# Fitting a minibinder to an actinomycete prolyl isomerase

How can a small protein cover a greasy, aromatic patch without stranding the polar groups around it? That is the problem posed by this peptidyl-prolyl cis-trans isomerase from Actinomycetes, whose site mixes hydrophobic side chains with charged residues and glycine-rich loops.

Target sequence: MQTRARLVAAALVSLSVLATSACGDSGDDKASDTSSASPSDDAPAAAGEECTVDDIEVEGEFGAKPTITVPDDCTAPTTLLSKDLVTGTGPEAKAGDTVETNYHLVTWSNKQVLDSSFDRGQTFPLENLGSAPVIDGWNQGLIGVQKGTRRLLVVPPDLGYGQGGNGVAPNETLVFVVDAVSIS

Starting 69-residue minibinder: EEEYSPLLKLEHNGKTYFVFFYREDDDDDYYYGYLIYDEDGEEVYDYDEEAVDRIEDYKERHFDRYERR

In silico complex, binder last:
């Protein structure tokens, strides 16, 4: 049997209910430990503030496997966010086009790499952009890339995997860096 | 260690499935298998032949080049 027992990852997802969301006493513990280091309104504000694309650090040039650093001090975005890290050239990809991609994927909750085409040494062809059999965040988020574009995408669960699956927590936010190698 | 390639979202008979591909090594070779989850996050074991054919075709186009060694 192919190590389907590795579905224990679903159990790990259950353990992520650690309430490590800032809702726990962490804010209170730290705040009570020192004086008014952050005298703004209430410590819980950090748990309620969503990150922006600028809070995510990405290292690496187009064509090289990137390093994605997901922040600890703001919450996962709940809408599709995008930012071009490298500007491409030429015609923009439209619905129906094929985009040859390389991608790198980190899941927000555990900040670990889930998948990377760079490790396989083969591009991933996204055929029929806009209606491809991929998550909605890709179909929506990759419209307009040009050859040579490196795009950061933050994909909310509704445009990703919803309730999750092997290795992906329920309501998981996904962080992709996608290189558009070519468009046809 | 297993890495999962979770890019396939399949709609079949009005239901949505997410397919996770993984690599398994076998002596001098390797194969890609897959796991199927429904939109409620439950693993699906009883899938019909048409869905299987679509998943296998997708796998062949994106992964099987590595299996044909």
């Amino acid at each position: 049997m192919q190590t389907r027992a590795r579905l224990v990852a679903a159990a790990l997802v259950s353990l992520s209910v650690l309430a490590t969301s800032a809702c726990g006493d962490s804010g209170d513990d730290k705040a009570s430990d020192t004086s008014s280091a952050s005298p703004s309104d209430d410590a819980p504000a950090a748990a309620g503030e969503e990150c922006t694309v600028d809070d995510i650090e990405v290292e690496g040039e187009f064509g090289a496997k990137p390093t994605i650093t997901v922040p600890d001090d703001c919450t996962a975005p709940t809408t599709l966010l995008s930012k071009d890290l490298v500007t491409g050239t030429g015609p923009e990809a439209k619905a129906g086009d094929t985009v040859e991609t390389n991608y790198h994927l980190v899941t927000w909750s555990n900040k670990q790499v889930l998948d990377s085409s760079f490790d396989r040494g083969q591009t991933f062809p996204l055929e029929n952009l806009g209606s491809a059999p991929v998550i909605d965040g890709w179909n929506q988020g990759l419209i307009g890339v040009q050859k040579g574009t490196r795009r950061l995408l933050v994909v909310p669960p509704d445009l990703g995997y919803g309730q999750g699956g092997n290795g992906v927590a329920p309501n998981e936010t996904l962080v992709f860096v996608v290189d558009a190698v070519s468009i046809s | 260690e297993e890495e999962y390639s979770p890019l396939l979202k399949l709609e079949h008979n009005g239901k949505t499935y997410f397919v996770f591909f993984y690599r398994e090594d076998d002596d001098d070779d390797y194969y890609y298998g897959y796991l199927i989850y429904d939109e409620d996050g439950e693993e699906v074991y009883d899938y019909d032949e048409e869905a299987v054919d679509r998943i296998e075709d997708y796998k062949e186009r994106h992964f099987d080049r590595y299996e044909r060694r």

Every structure is modelled, and every effect comes from a computed assessment of the interface, not a measurement. Each mutant is built on the best design so far, the baseline. Swaps are always in the binder, and residues numbered 100 or above belong to the target.

## The sheet and its neighbors

F18Y+F20L alters the third strand, where F18 rests on Y161 and F20 on G165 and V168. The complex is predicted to form far less readily, and the baseline stays. No reliable pose emerges. An added hydroxyl may crowd this contact, or leucine may cover the target loop too poorly.

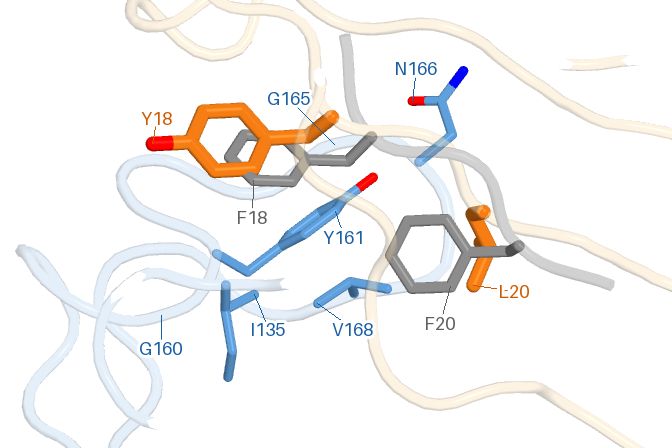
F18Y+F20L near target Y161, G165 and V168, with old side chains gray, new ones orange and target residues blue. Here and below, any dashes link polar atoms that lie close in one sampled model; the text goes by what most predictions agree on, which may be fewer bonds.

L8M+L35E replaces leucines lying against P133 and N166, respectively. Predicted binding improves, making this the new baseline. M8 only grazes P133, while E35 hydrogen-bonds to N166. A carboxylate plausibly suits that amide better than leucine does, though the swaps are not separated.

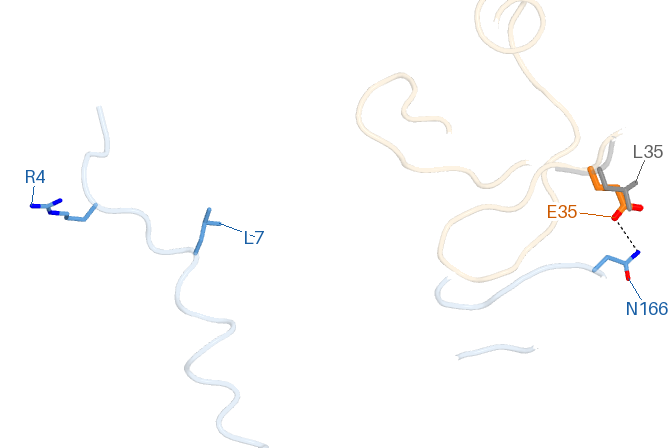
L35E with the target's R4, L7 and N166.

## The first strand, the helix and the rim

S5P+Y58F changes a serine that hydrogen-bonds to D115 and R120, and a helix tyrosine resting on P133. The mutant is predicted to reduce affinity and is dropped. F58 spreads over F124, P133 and V134, but P5 merely leans on L114 and D115, and Y4 leaves N166. Losing the serine's hydrogen bonds may outweigh the added packing.

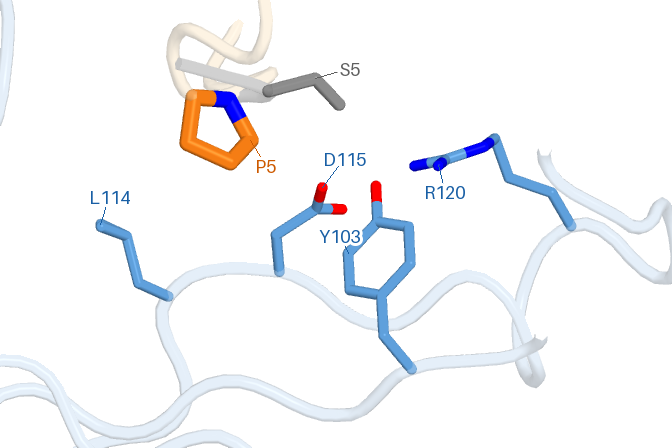
S5P with target L114, D115 and R120.

D40S+F63R involves marginal contacts: D40 brushes Q163, and F63 skims R120 and Q122. The modelled complex seems more loosely bound, so neither swap is kept. S40 stays peripheral, R63 finds no stable partner, and S5 loses its hydrogen bond to D115. Arginine may be unwelcome near the positive R120.

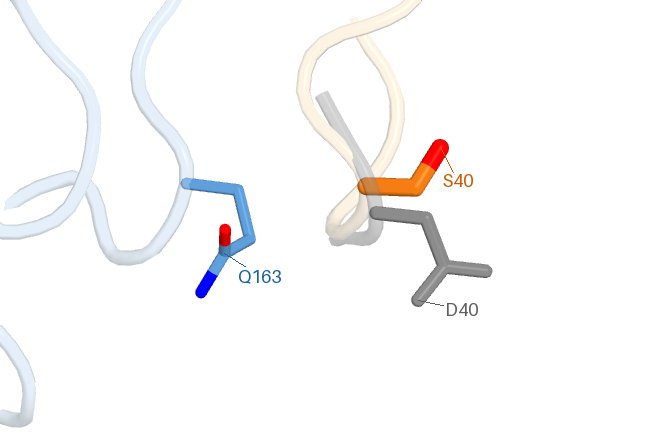
D40S beside target Q163.

F18L+D40E changes the ring on Y161 and lengthens the acid near Q163. The complex is expected to form less readily, and the baseline holds. L18 still meets Y161 and E40 remains marginal, but P6 loses its backbone hydrogen bond to Y161 and K9 slips off I135. Leucine may support this region less well than a flat ring.

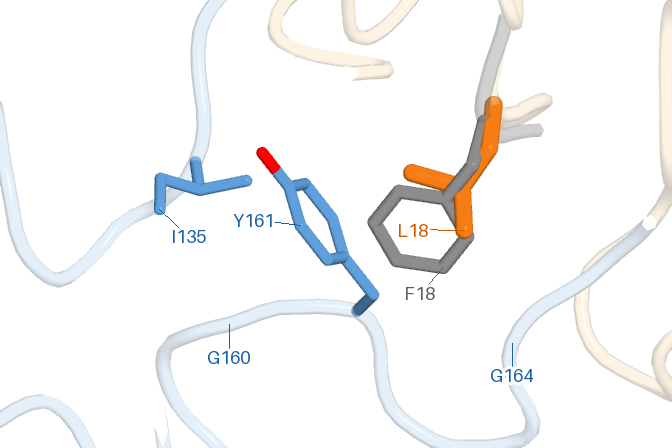
F18L with target I135, G160, Y161 and G164.

Y58E+F63M removes the helix rings on P133 and near R120 and Q122. The prediction is weaker binding, so the pair is discarded. E58 hardly reaches P133, M63 makes no lasting contact, and H62 loses its hydrogen bond to the P125 backbone. A charged side chain probably covers this nonpolar patch poorly.

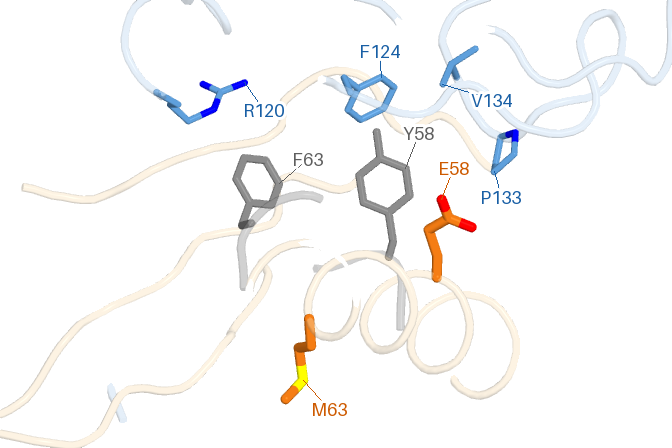
Y58E+F63M with target R120, F124, P133 and V134.

## The loop over the aromatic pocket

L7Y+K9E changes a leucine nestled among Y103, F124, W138 and F176, and a lysine that lies along V134 and I135 and forms a salt bridge with D136. Both also make backbone hydrogen bonds to the target. The mutant is predicted to reduce affinity sharply and is set aside. The model cannot place it reliably. Tyrosine may overfill the pocket, and glutamate would be expected to repel D136.

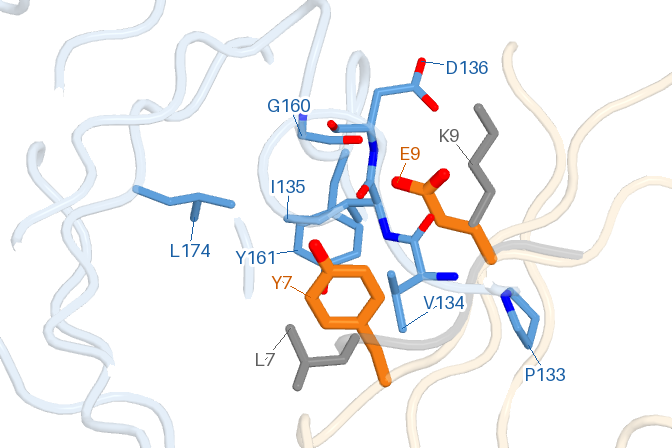
L7Y+K9E laid onto the earlier design's pose, with target P133, V134, I135 and D136.

Y4F+E39D removes the hydroxyl from a tyrosine that touches and hydrogen-bonds to N166, and shortens an acid at the edge of Q163. The modelled complex seems about as tightly bound, so the baseline stands. F4 only brushes L114, D115, R120 and N166, and D39 stays marginal. The tyrosine's hydrogen bond appears dispensable.

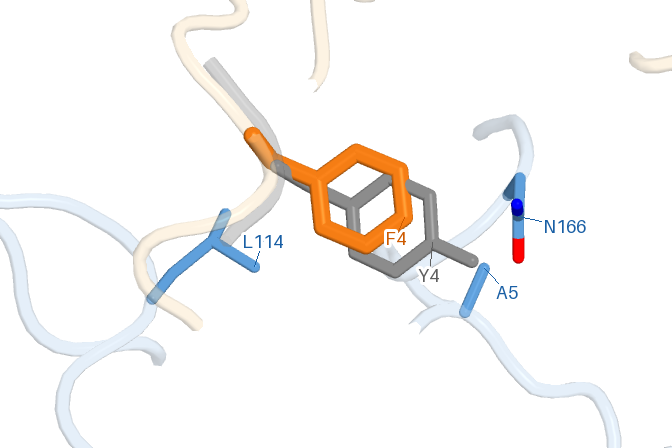
Y4F with the target's A5, L114 and N166.

Y4F+P6G pairs the same tyrosine swap with a change to P6, which sits against D115 and Y161 and hydrogen-bonds to Y161 through its backbone. The complex is predicted to form far more readily, and this becomes the baseline. The pose shifts: F4 settles on D115 and R120, the backbones of S5 and G6 hydrogen-bond to D115, and S5 nestles against L114 and Y161.

Glycine offers flexibility and a backbone NH that proline lacks, which may let the loop fit around D115. Since Y4F made little difference alongside E39D, P6G is the likelier driver, although it may need F4.

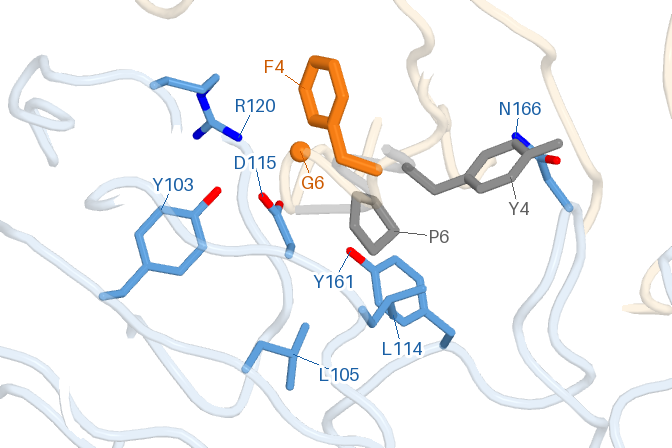
Y4F+P6G with target L114, D115, R120, Y161 and N166.

M8I+Y58V introduces beta-branched residues where M8 grazes P133 and Y161, and Y58 now covers F124, P133 and V134. Predicted binding weakens greatly, and the swaps are dropped. I8 reaches F124, but V58 has no persistent contact and F4 moves from D115 and R120 to N166. Valine is probably too short to replace the ring, and isoleucine may disturb the loop.

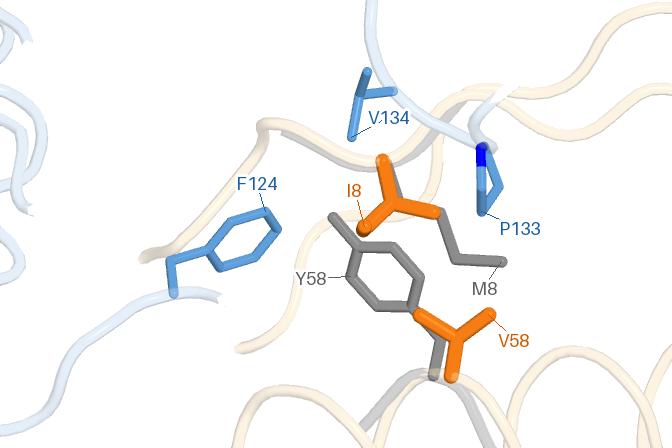
M8I+Y58V with target F124, P133 and V134.

## The outer positions and the contact with D115

E2R+I36V changes residues in the first and fourth strands, neither in steady contact with the target. The mutant is predicted to enhance affinity and becomes the baseline. R2 and V36 have no stable target partners either, so the contacts do not explain the gain.

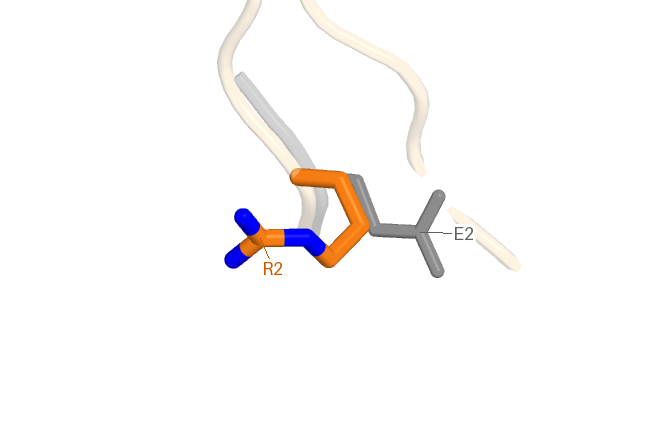
E2R, with no target residue close enough to be drawn.

S5A+D40N alters the acid near Q163 and strips the hydroxyl from S5, which now touches L114 and hydrogen-bonds to D115 and Y161. The modelled complex seems much more loosely bound, and the baseline stays. N40 remains marginal and A5 only skims D115 and R120. G6 loses its hydrogen bond to D115, while L7 leaves Y103, suggesting that the serine holds the loop in place.

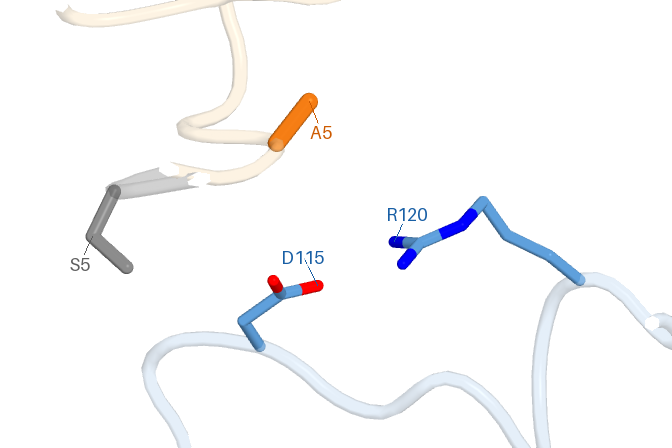
S5A near target D115 and R120, with the old binder laid onto the new pose.

Y22W+G33T enlarges sheet residues that have no regular target contact. The complex is expected to form less readily, so neither is retained. W22 reaches G167 and V168, and T33 stays out of contact. However, F4 leaves R120, and S5 loses L114 and its backbone hydrogen bond to D115. The added bulk may buy a peripheral contact at the expense of central ones.

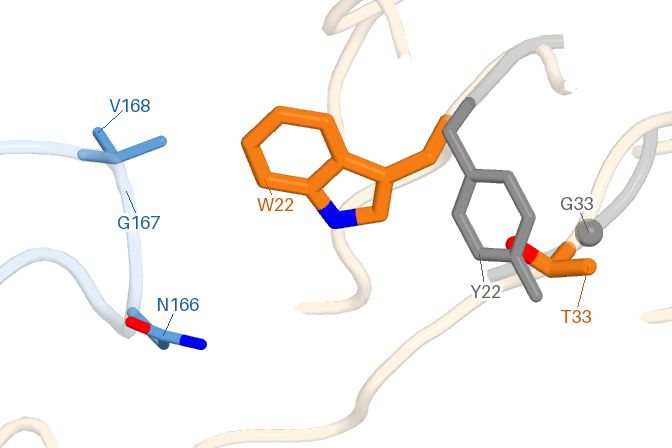
Y22W+G33T with target N166, G167 and V168.

S5A+Y22W combines removal of the hydroxyl that bonds to D115 and Y161 with enlargement of the noncontacting Y22. Predicted binding is far weaker, leaving the baseline in place. A5 scarcely meets Y103 and D115, W22 just brushes N166, and G6 and L7 again lose D115 and Y103, respectively. The repeated pattern points to S5A, though it is never tried alone.

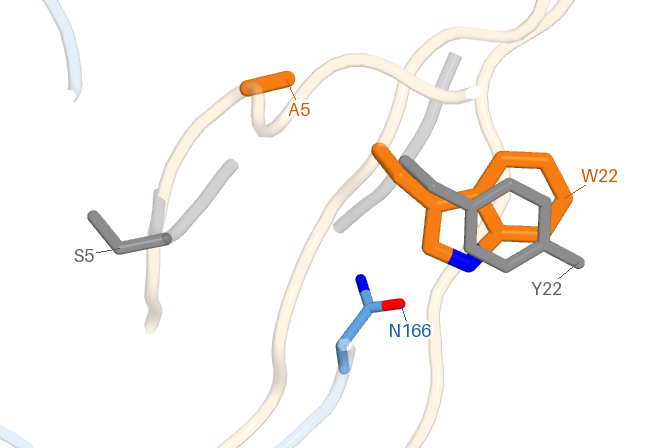
S5A+Y22W with target N166, the old binder laid onto the new pose.

S5I+L7N makes the serine beside D115 and Y161 nonpolar and the leucine in the aromatic pocket polar. The mutant is predicted to reduce affinity severely and is not kept. No dependable pose is found. Isoleucine cannot supply the hydroxyl's hydrogen bonds, and asparagine is probably costly to bury among rings.

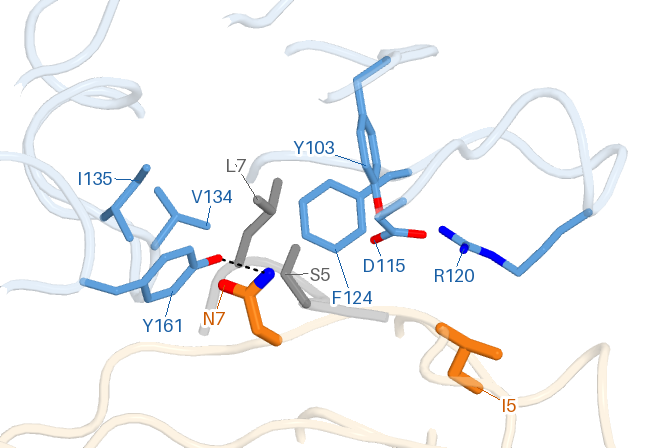
S5I+L7N with target Y103, D115, F124 and Y161.

## The whole interface

The best design carries E2R+Y4F+P6G+L8M+L35E+I36V. It is predicted to bind far better than the start, with a confidently modelled interface.

Its sequence: EREFSGLMKLEHNGKTYFVFFYREDDDDDYYYGYEVYDEDGEEVYDYDEEAVDRIEDYKERHFDRYERR

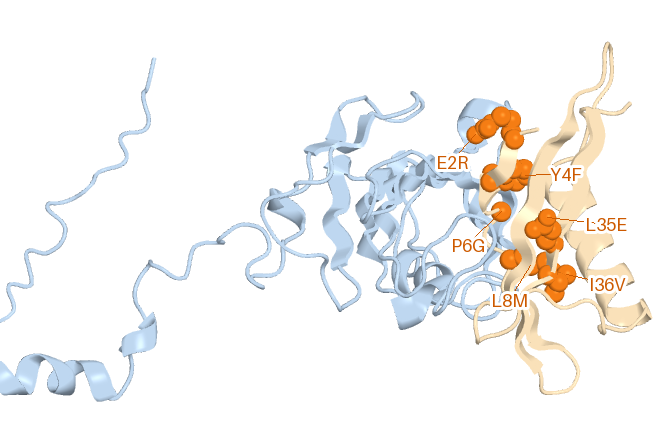
The whole final complex, target pale blue and binder pale orange, with side chains that differ from the start as orange spheres.

Because the swaps come in pairs, individual preferences remain inferences. The predictions favor a small hydroxyl side chain at binder position 5 and glycine at 6 to engage D115, with F4 against D115 and R120. They favor leucine at 7 for the aromatic pocket, and lysine at 9 to pair with D136.

Around that loop, they favor aromatic rings: F18 and F20 on Y161 and the G165–V168 loop, Y58 on F124, P133 and V134, and F63 by R120. A polar residue at 35 may help near N166. Y37 on N166, H62 on P125, and salt bridges from R61 to E127 and R65 to E100 extend the interface, but are untested.

The predictions argue against removing the hydroxyl at 5, a bulky or polar residue at 7, an acid at 9, giving up the supporting rings, and added sheet bulk that unsettles the fit around D115.